# A minibinder on the helix and strand of S-adenosylmethionine decarboxylase

The surface in front of us is made of a helix, a neighbouring strand and the loop that joins them, with hydrophobic side chains lying among charged ones. It belongs to S-adenosylmethionine decarboxylase from Candidatus Aenigmatarchaeota archaeon, and a 63-residue helical minibinder covers it. Every structure and binding effect here, however believable, is computed rather than measured.

Here is the target: MRNISREYEKEATIVLYECAKFPKDFKEMIEILNNIAELANVRIVSYCEHQHSNGAKSLAAIVEESNINLSEWLEYNTFIVRISSCNPNSNFEKVKSYLEKRLECKESKIDERKVQLYLNK

And here is the starting binder: GRIKTKKELKQMKRIADQRYEERQRELARSGSTNTPLFKILQQNFEDQVLAYYRAKWAYKANQ

Computed backbone of the complex, before any changes:
Amino acid sequence: MRNISREYEKEATIVLYECAKFPKDFKEMIEILNNIAELANVRIVSYCEHQHSNGAKSLAAIVEESNINLSEWLEYNTFIVRISSCNPNSNFEKVKSYLEKRLECKESKIDERKVQLYLNK
Amino acid sequence: GRIKTKKELKQMKRIADQRYEERQRELARSGSTNTPLFKILQQNFEDQVLAYYRAKWAYKANQ
């Protein structure tokens, strides 16, 4: 029987549908990344960027306690953000609200889950 | 570090934007993100832009 820890990882996937205002370059992608990090109270350590052949941008960041991933899906006018955090008090709704306003989407969804951690004894 | 003023934040952002433009000029010249010079310029931009956002965050938290 595994020993249940009081600690767990929270994961969220935020999907922004029918976006009218995509970031035009990686400078704007990085601005969005940093605003997400501020709202989630995490510190960015490093990131990498990739522009796909259709022009869609992806940004993946390592943060001190988690990671953040941004993906454009231009054919679907959709922006996807994935966040993980070990902070049980993370409020991903503020992130969702920021993204709705910044991207000018018509609809968004957030899916959260817990990843249970177990003590090693 | 001490909290930056709004004026100092604007200066930090201008420098970050300049570093981004330098990176983009190398990309336009070489056609590649894999040149040694691009990698140096990307690191310069990353260092400056992360410093800017850390300072901006500290400023907002102290309002």

The binder's first helix reaches target Lys27 and Glu49, while its second runs across the target's helix, loop and strand. We compare each variant with the incumbent, the best design so far, and keep a mutation only if it comes out ahead.

## R23K

We begin in the binder's first helix, where Arg23 forms a salt bridge with target Glu49. With lysine there, the variant underperforms in silico. It has no reliable placement on the target, which suggests that positive charge alone cannot replace arginine's reach and broad hydrogen-bonding tip.

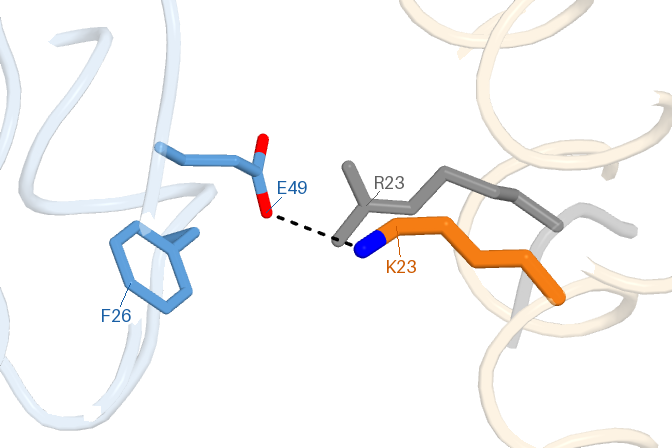
R23K beside target Phe26 and Glu49, with the old side chain gray, the new one orange and target residues blue. Only one of the repeated predictions is pictured each time, with dashes for its possible hydrogen bonds; the discussion ignores those that don't recur across predictions.

## W57R

On the second helix, binder Trp57 rests against target Glu38 and Asn41. Change it to arginine, and the modelled interface improves. Arg57 still lies against Glu38 but also hydrogen-bonds to Asn41 and the backbone of target Val42. A flexible donor probably suits this polar corner better than a bulky ring. This variant becomes the incumbent.

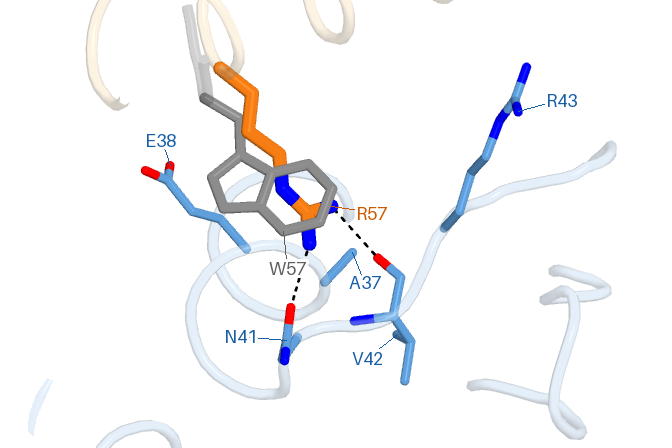
W57R among target Ala37, Glu38, Asn41, Val42 and Arg43.

## R54H

Binder Arg54 leans on target Arg43, despite their like charges, and hydrogen-bonds to the backbone of target Ile44. Histidine here is predicted to bind far more weakly. Its docking is uncertain; perhaps the short ring neither reaches that backbone nor supports another arrangement.

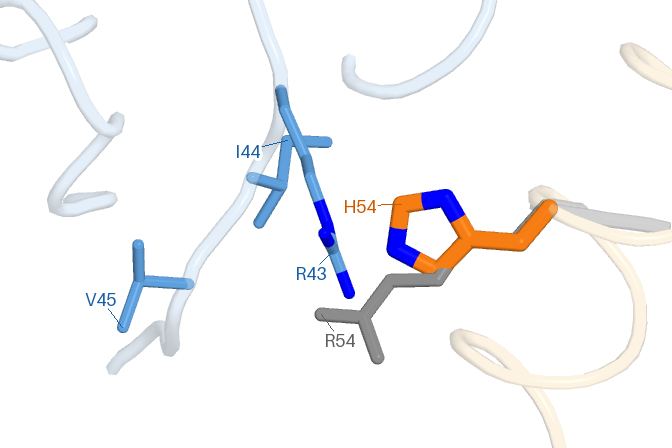
R54H laid onto the earlier pose, near target Arg43, Ile44 and Val45.

## V49A

Now we trim binder Val49, which touches target Ile30, to alanine. The modelled interface deteriorates sharply. No dependable pose remains, plausibly because the smaller side chain leaves a gap in the hydrophobic centre.

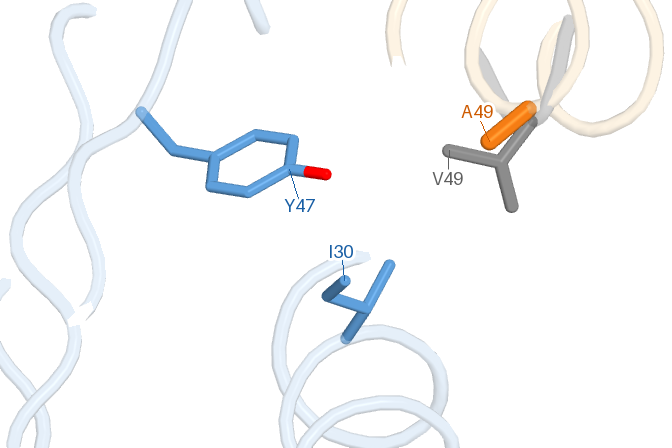
V49A laid onto the earlier pose, with target Ile30 and Tyr47.

## K60I

In the incumbent, binder Lys60 makes a salt bridge with target Glu38. Putting isoleucine there yields a variant that underperforms badly in silico. Its position on the target is unresolved, and the likely cost is leaving an acid facing a hydrocarbon.

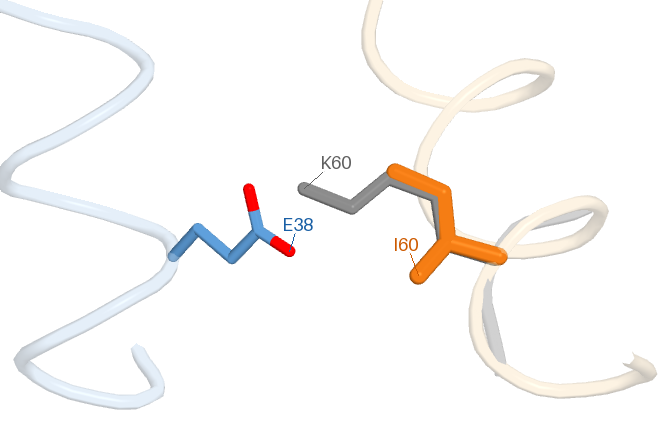
K60I laid onto the earlier pose, opposite target Glu38.

## R54Y

Tyrosine now replaces binder Arg54, the neighbour of target Arg43 and the Ile44 backbone. Predicted binding is essentially unchanged. Yet the binder sits differently, and Tyr54 has no consistent partner, so the tie does not show that tyrosine does arginine's job. The incumbent stays.

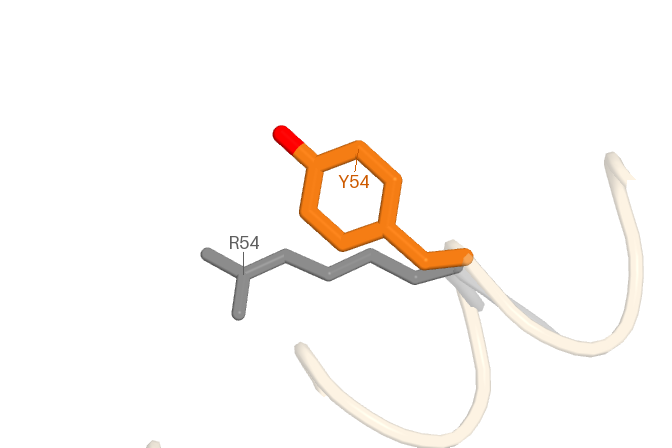
R54Y, with the old binder laid onto the new pose and no target residue near enough to draw.

## R57V

Binder Arg57, which engages target Glu38, Asn41 and the Val42 backbone, becomes valine. Much weaker binding is predicted. The complex cannot be placed with assurance; valine presumably lacks both the length and the donors for this corner.

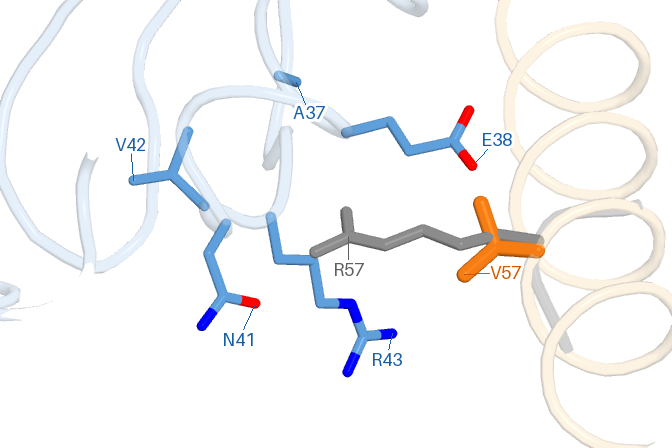
R57V laid onto the earlier pose, by target Ala37, Glu38, Asn41, Val42 and Arg43.

## Q42I

Early in the second helix, binder Gln42 hydrogen-bonds to target Tyr47. With isoleucine in its place, the modelled interface deteriorates greatly. We get no trustworthy pose, possibly because this edge needs a polar side chain.

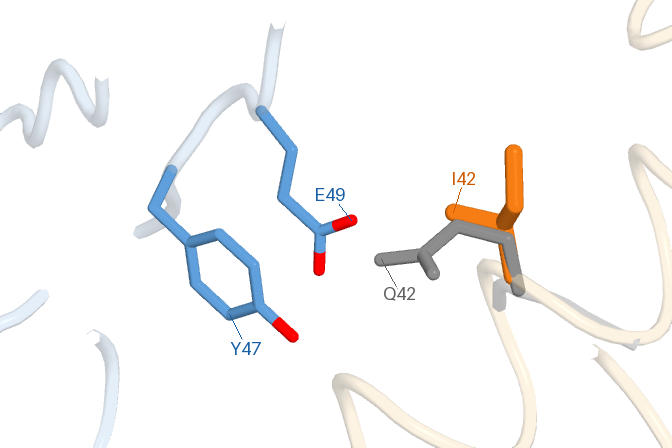
Q42I laid onto the earlier pose, near target Tyr47 and Glu49.

## R54I

We exchange binder Arg54, with its contacts to target Arg43 and Ile44, for isoleucine. In silico, the variant draws level with the incumbent, which we retain. Again the pose shifts and the new residue finds no lasting partner. Arginine seems tied to the original arrangement, though the contacts do not explain why histidine fares so much worse than isoleucine or tyrosine.

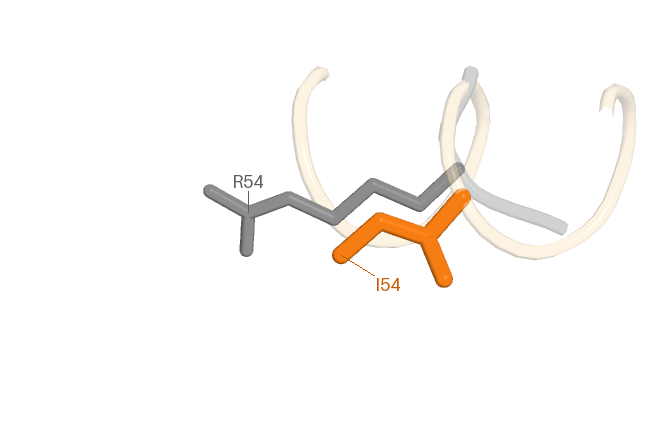
R54I, with the old binder laid onto the new pose and no target residue within drawing range.

## R57N

Asparagine takes the place of binder Arg57, which spans target Glu38, Asn41 and Val42. This variant is predicted to bind much more weakly. Its placement is unreliable, so polarity alone seems insufficient: both long residues tried here fare better than both short ones.

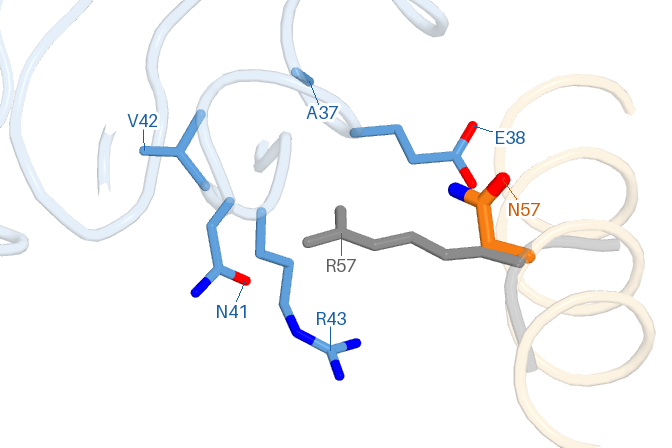
R57N with target Ala37, Glu38, Asn41, Val42 and Arg43.

## E46Q

Binder Glu46 lies against Tyr47 on the target's strand. Swap the acid for its amide, and the variant outperforms the incumbent in silico by a wide margin. Gln46 keeps that contact and adds a hydrogen bond to the Tyr47 backbone. An amide can donate where a carboxylate cannot, and shedding negative charge near target Glu49 may also help. We carry E46Q forward alongside W57R.

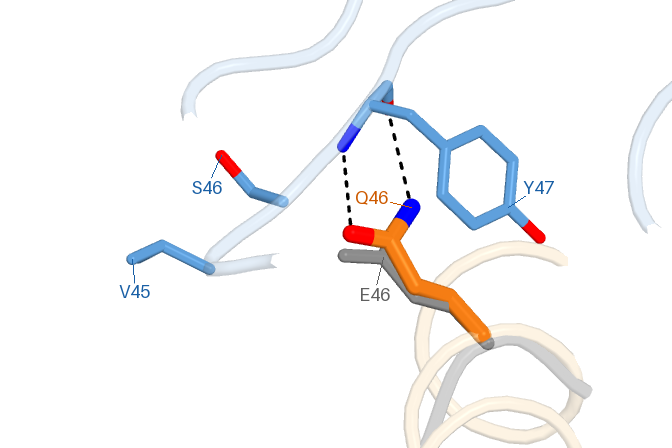
E46Q next to target Val45, Ser46 and Tyr47.

## R23H

Back in the first helix, histidine replaces binder Arg23, the salt-bridge partner of target Glu49. The modelled interface deteriorates severely. No clear docking emerges; short and mostly neutral, histidine probably cannot sustain the bridge.

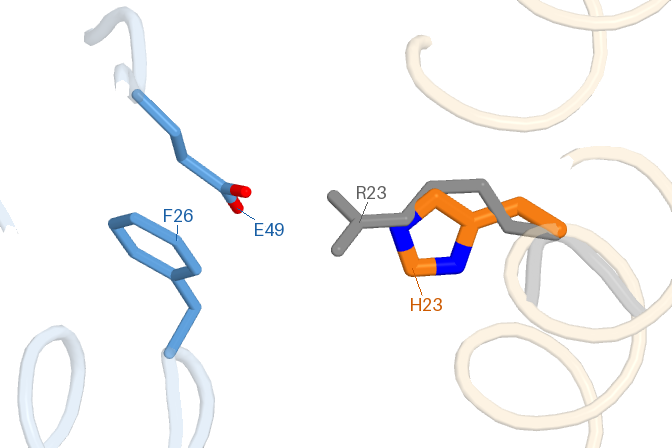
R23H laid onto the earlier pose, by target Phe26 and Glu49.

## Q46Y

Binder Gln46, touching target Tyr47 and bonded to its backbone, now becomes tyrosine. The prediction is tighter binding. Tyr46 gives up the backbone bond but contacts target Ile30, Tyr47 and Glu49, hydrogen-bonding to the last. Binder Phe45 also gains target Lys27, and binder Leu50 gains target Val45. The ring seems to fill the space between helix and strand, and this is our new incumbent.

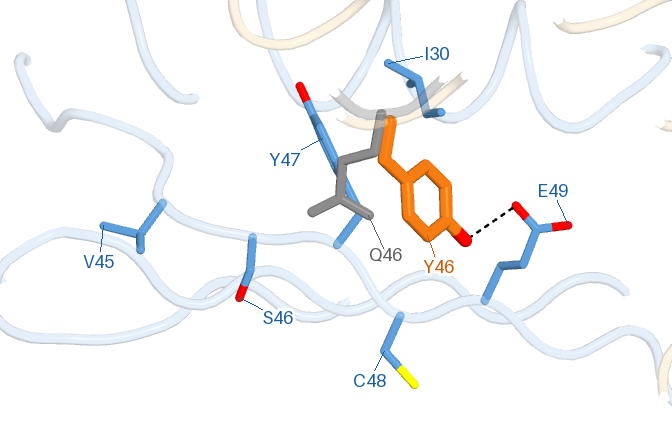
Q46Y amid target Ile30, Val45, Ser46, Tyr47, Cys48 and Glu49.

## R23Q

Next, glutamine stands in for binder Arg23, which pairs with target Glu49. The variant underperforms in silico. Gln23 makes no persistent contact, although binder Tyr20 picks up target Asp25 and binder Gln42 hydrogen-bonds to Glu49. These additions apparently cannot repay the loss of arginine's bridge.

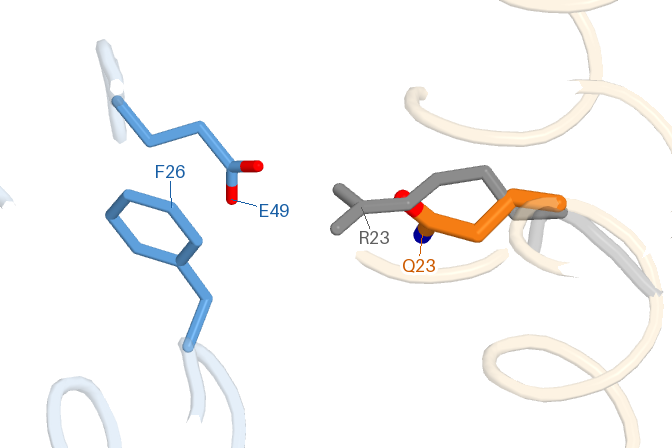
R23Q near target Phe26 and Glu49.

## Y46M

We replace binder Tyr46, which reaches target Ile30, Tyr47 and Glu49, with methionine. Predicted binding weakens. Met46 touches only target Ser46 and Tyr47, while binder Phe45, Val49 and Leu50 lose target Lys27, Tyr47 and Val45, respectively. A flexible hydrophobic chain seems a poor substitute for a ring with a hydroxyl.

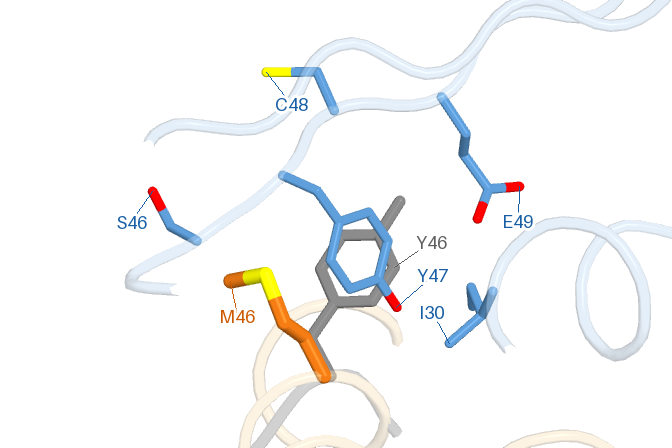
Y46M with target Ile30, Ser46, Tyr47, Cys48 and Glu49.

## Y20N

In the first helix, binder Tyr20 lies along target Lys27. Asparagine here leaves the variant far behind in silico. The pose becomes doubtful, perhaps because a small amide cannot cover the lysine's hydrocarbon stem as a ring does.

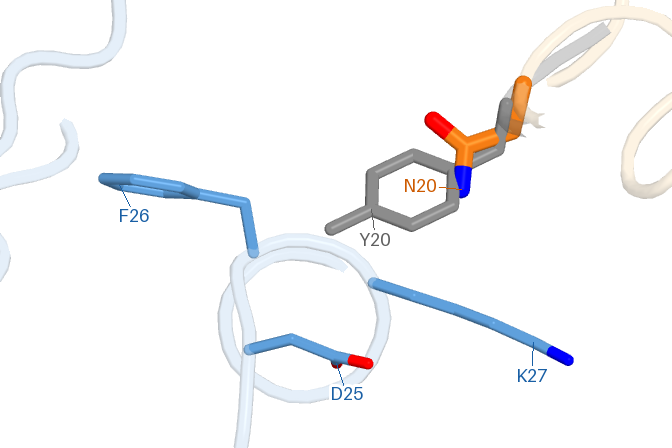
Y20N laid onto the earlier pose, beside target Asp25, Phe26 and Lys27.

## Q42H

By now binder Gln42 only grazes target Glu49. Making it histidine leaves the modelled interface about as good as before. His42 settles against Glu49, but binder Phe45 loses target Lys27 and binder Leu50 loses target Tyr47. Gain and loss may cancel, and we keep glutamine.

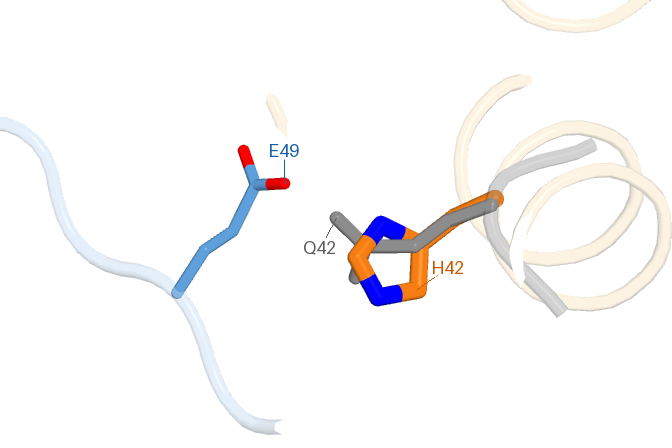
Q42H facing target Glu49.

## L50F

Binder Leu50, nestled against target Ile44, Val45 and Tyr47, is enlarged to phenylalanine. The variant is predicted to bind far more weakly. Phe50 keeps the same partners, but binder Tyr46 loses target Ile30 and binder Arg54 loses its bond to the Ile44 backbone. The larger ring probably wedges its neighbours away.

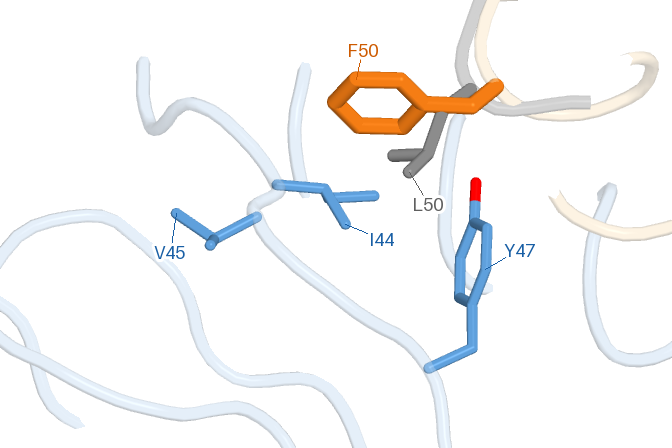
L50F against target Ile44, Val45 and Tyr47.

## The resulting design

The best design overall is E46Y/W57R, with position 46 reached by way of glutamine. It far outperforms the starting binder in silico, and its interface is predicted with confidence.

Its sequence is: GRIKTKKELKQMKRIADQRYEERQRELARSGSTNTPLFKILQQNFYDQVLAYYRAKRAYKANQ

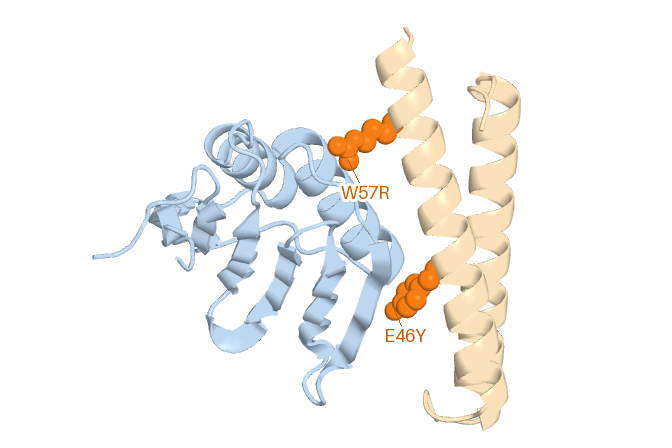
The whole final complex, with the target pale blue, the binder pale orange and the side chains changed from the start as orange spheres.

## What this target wants

The predictions favor a closely fitted hydrophobic centre around target Ile30, Ile44, Val45 and Tyr47. On the binder, that means tyrosine at 46, offering its hydroxyl to target Glu49, valine at 49 and leucine at 50. Binder Phe45 and Tyr53 also cover Ile30, though neither is varied here.

Around this centre, they favor long, positive binder residues: Arg23 for target Glu49, Arg57 for target Glu38 and the adjoining loop, and Lys60 for Glu38. Target Lys27 is met by the ring of binder Tyr20 and a salt bridge from the untested Asp17. Binder position 42 appears to prefer a polar residue, while Arg54 seems to hold this particular pose.

The models argue against an acid at 46, shrinking 49, enlarging 50, isoleucine at 42, histidine at 54, and shorter side chains at 20, 23, 57 or 60.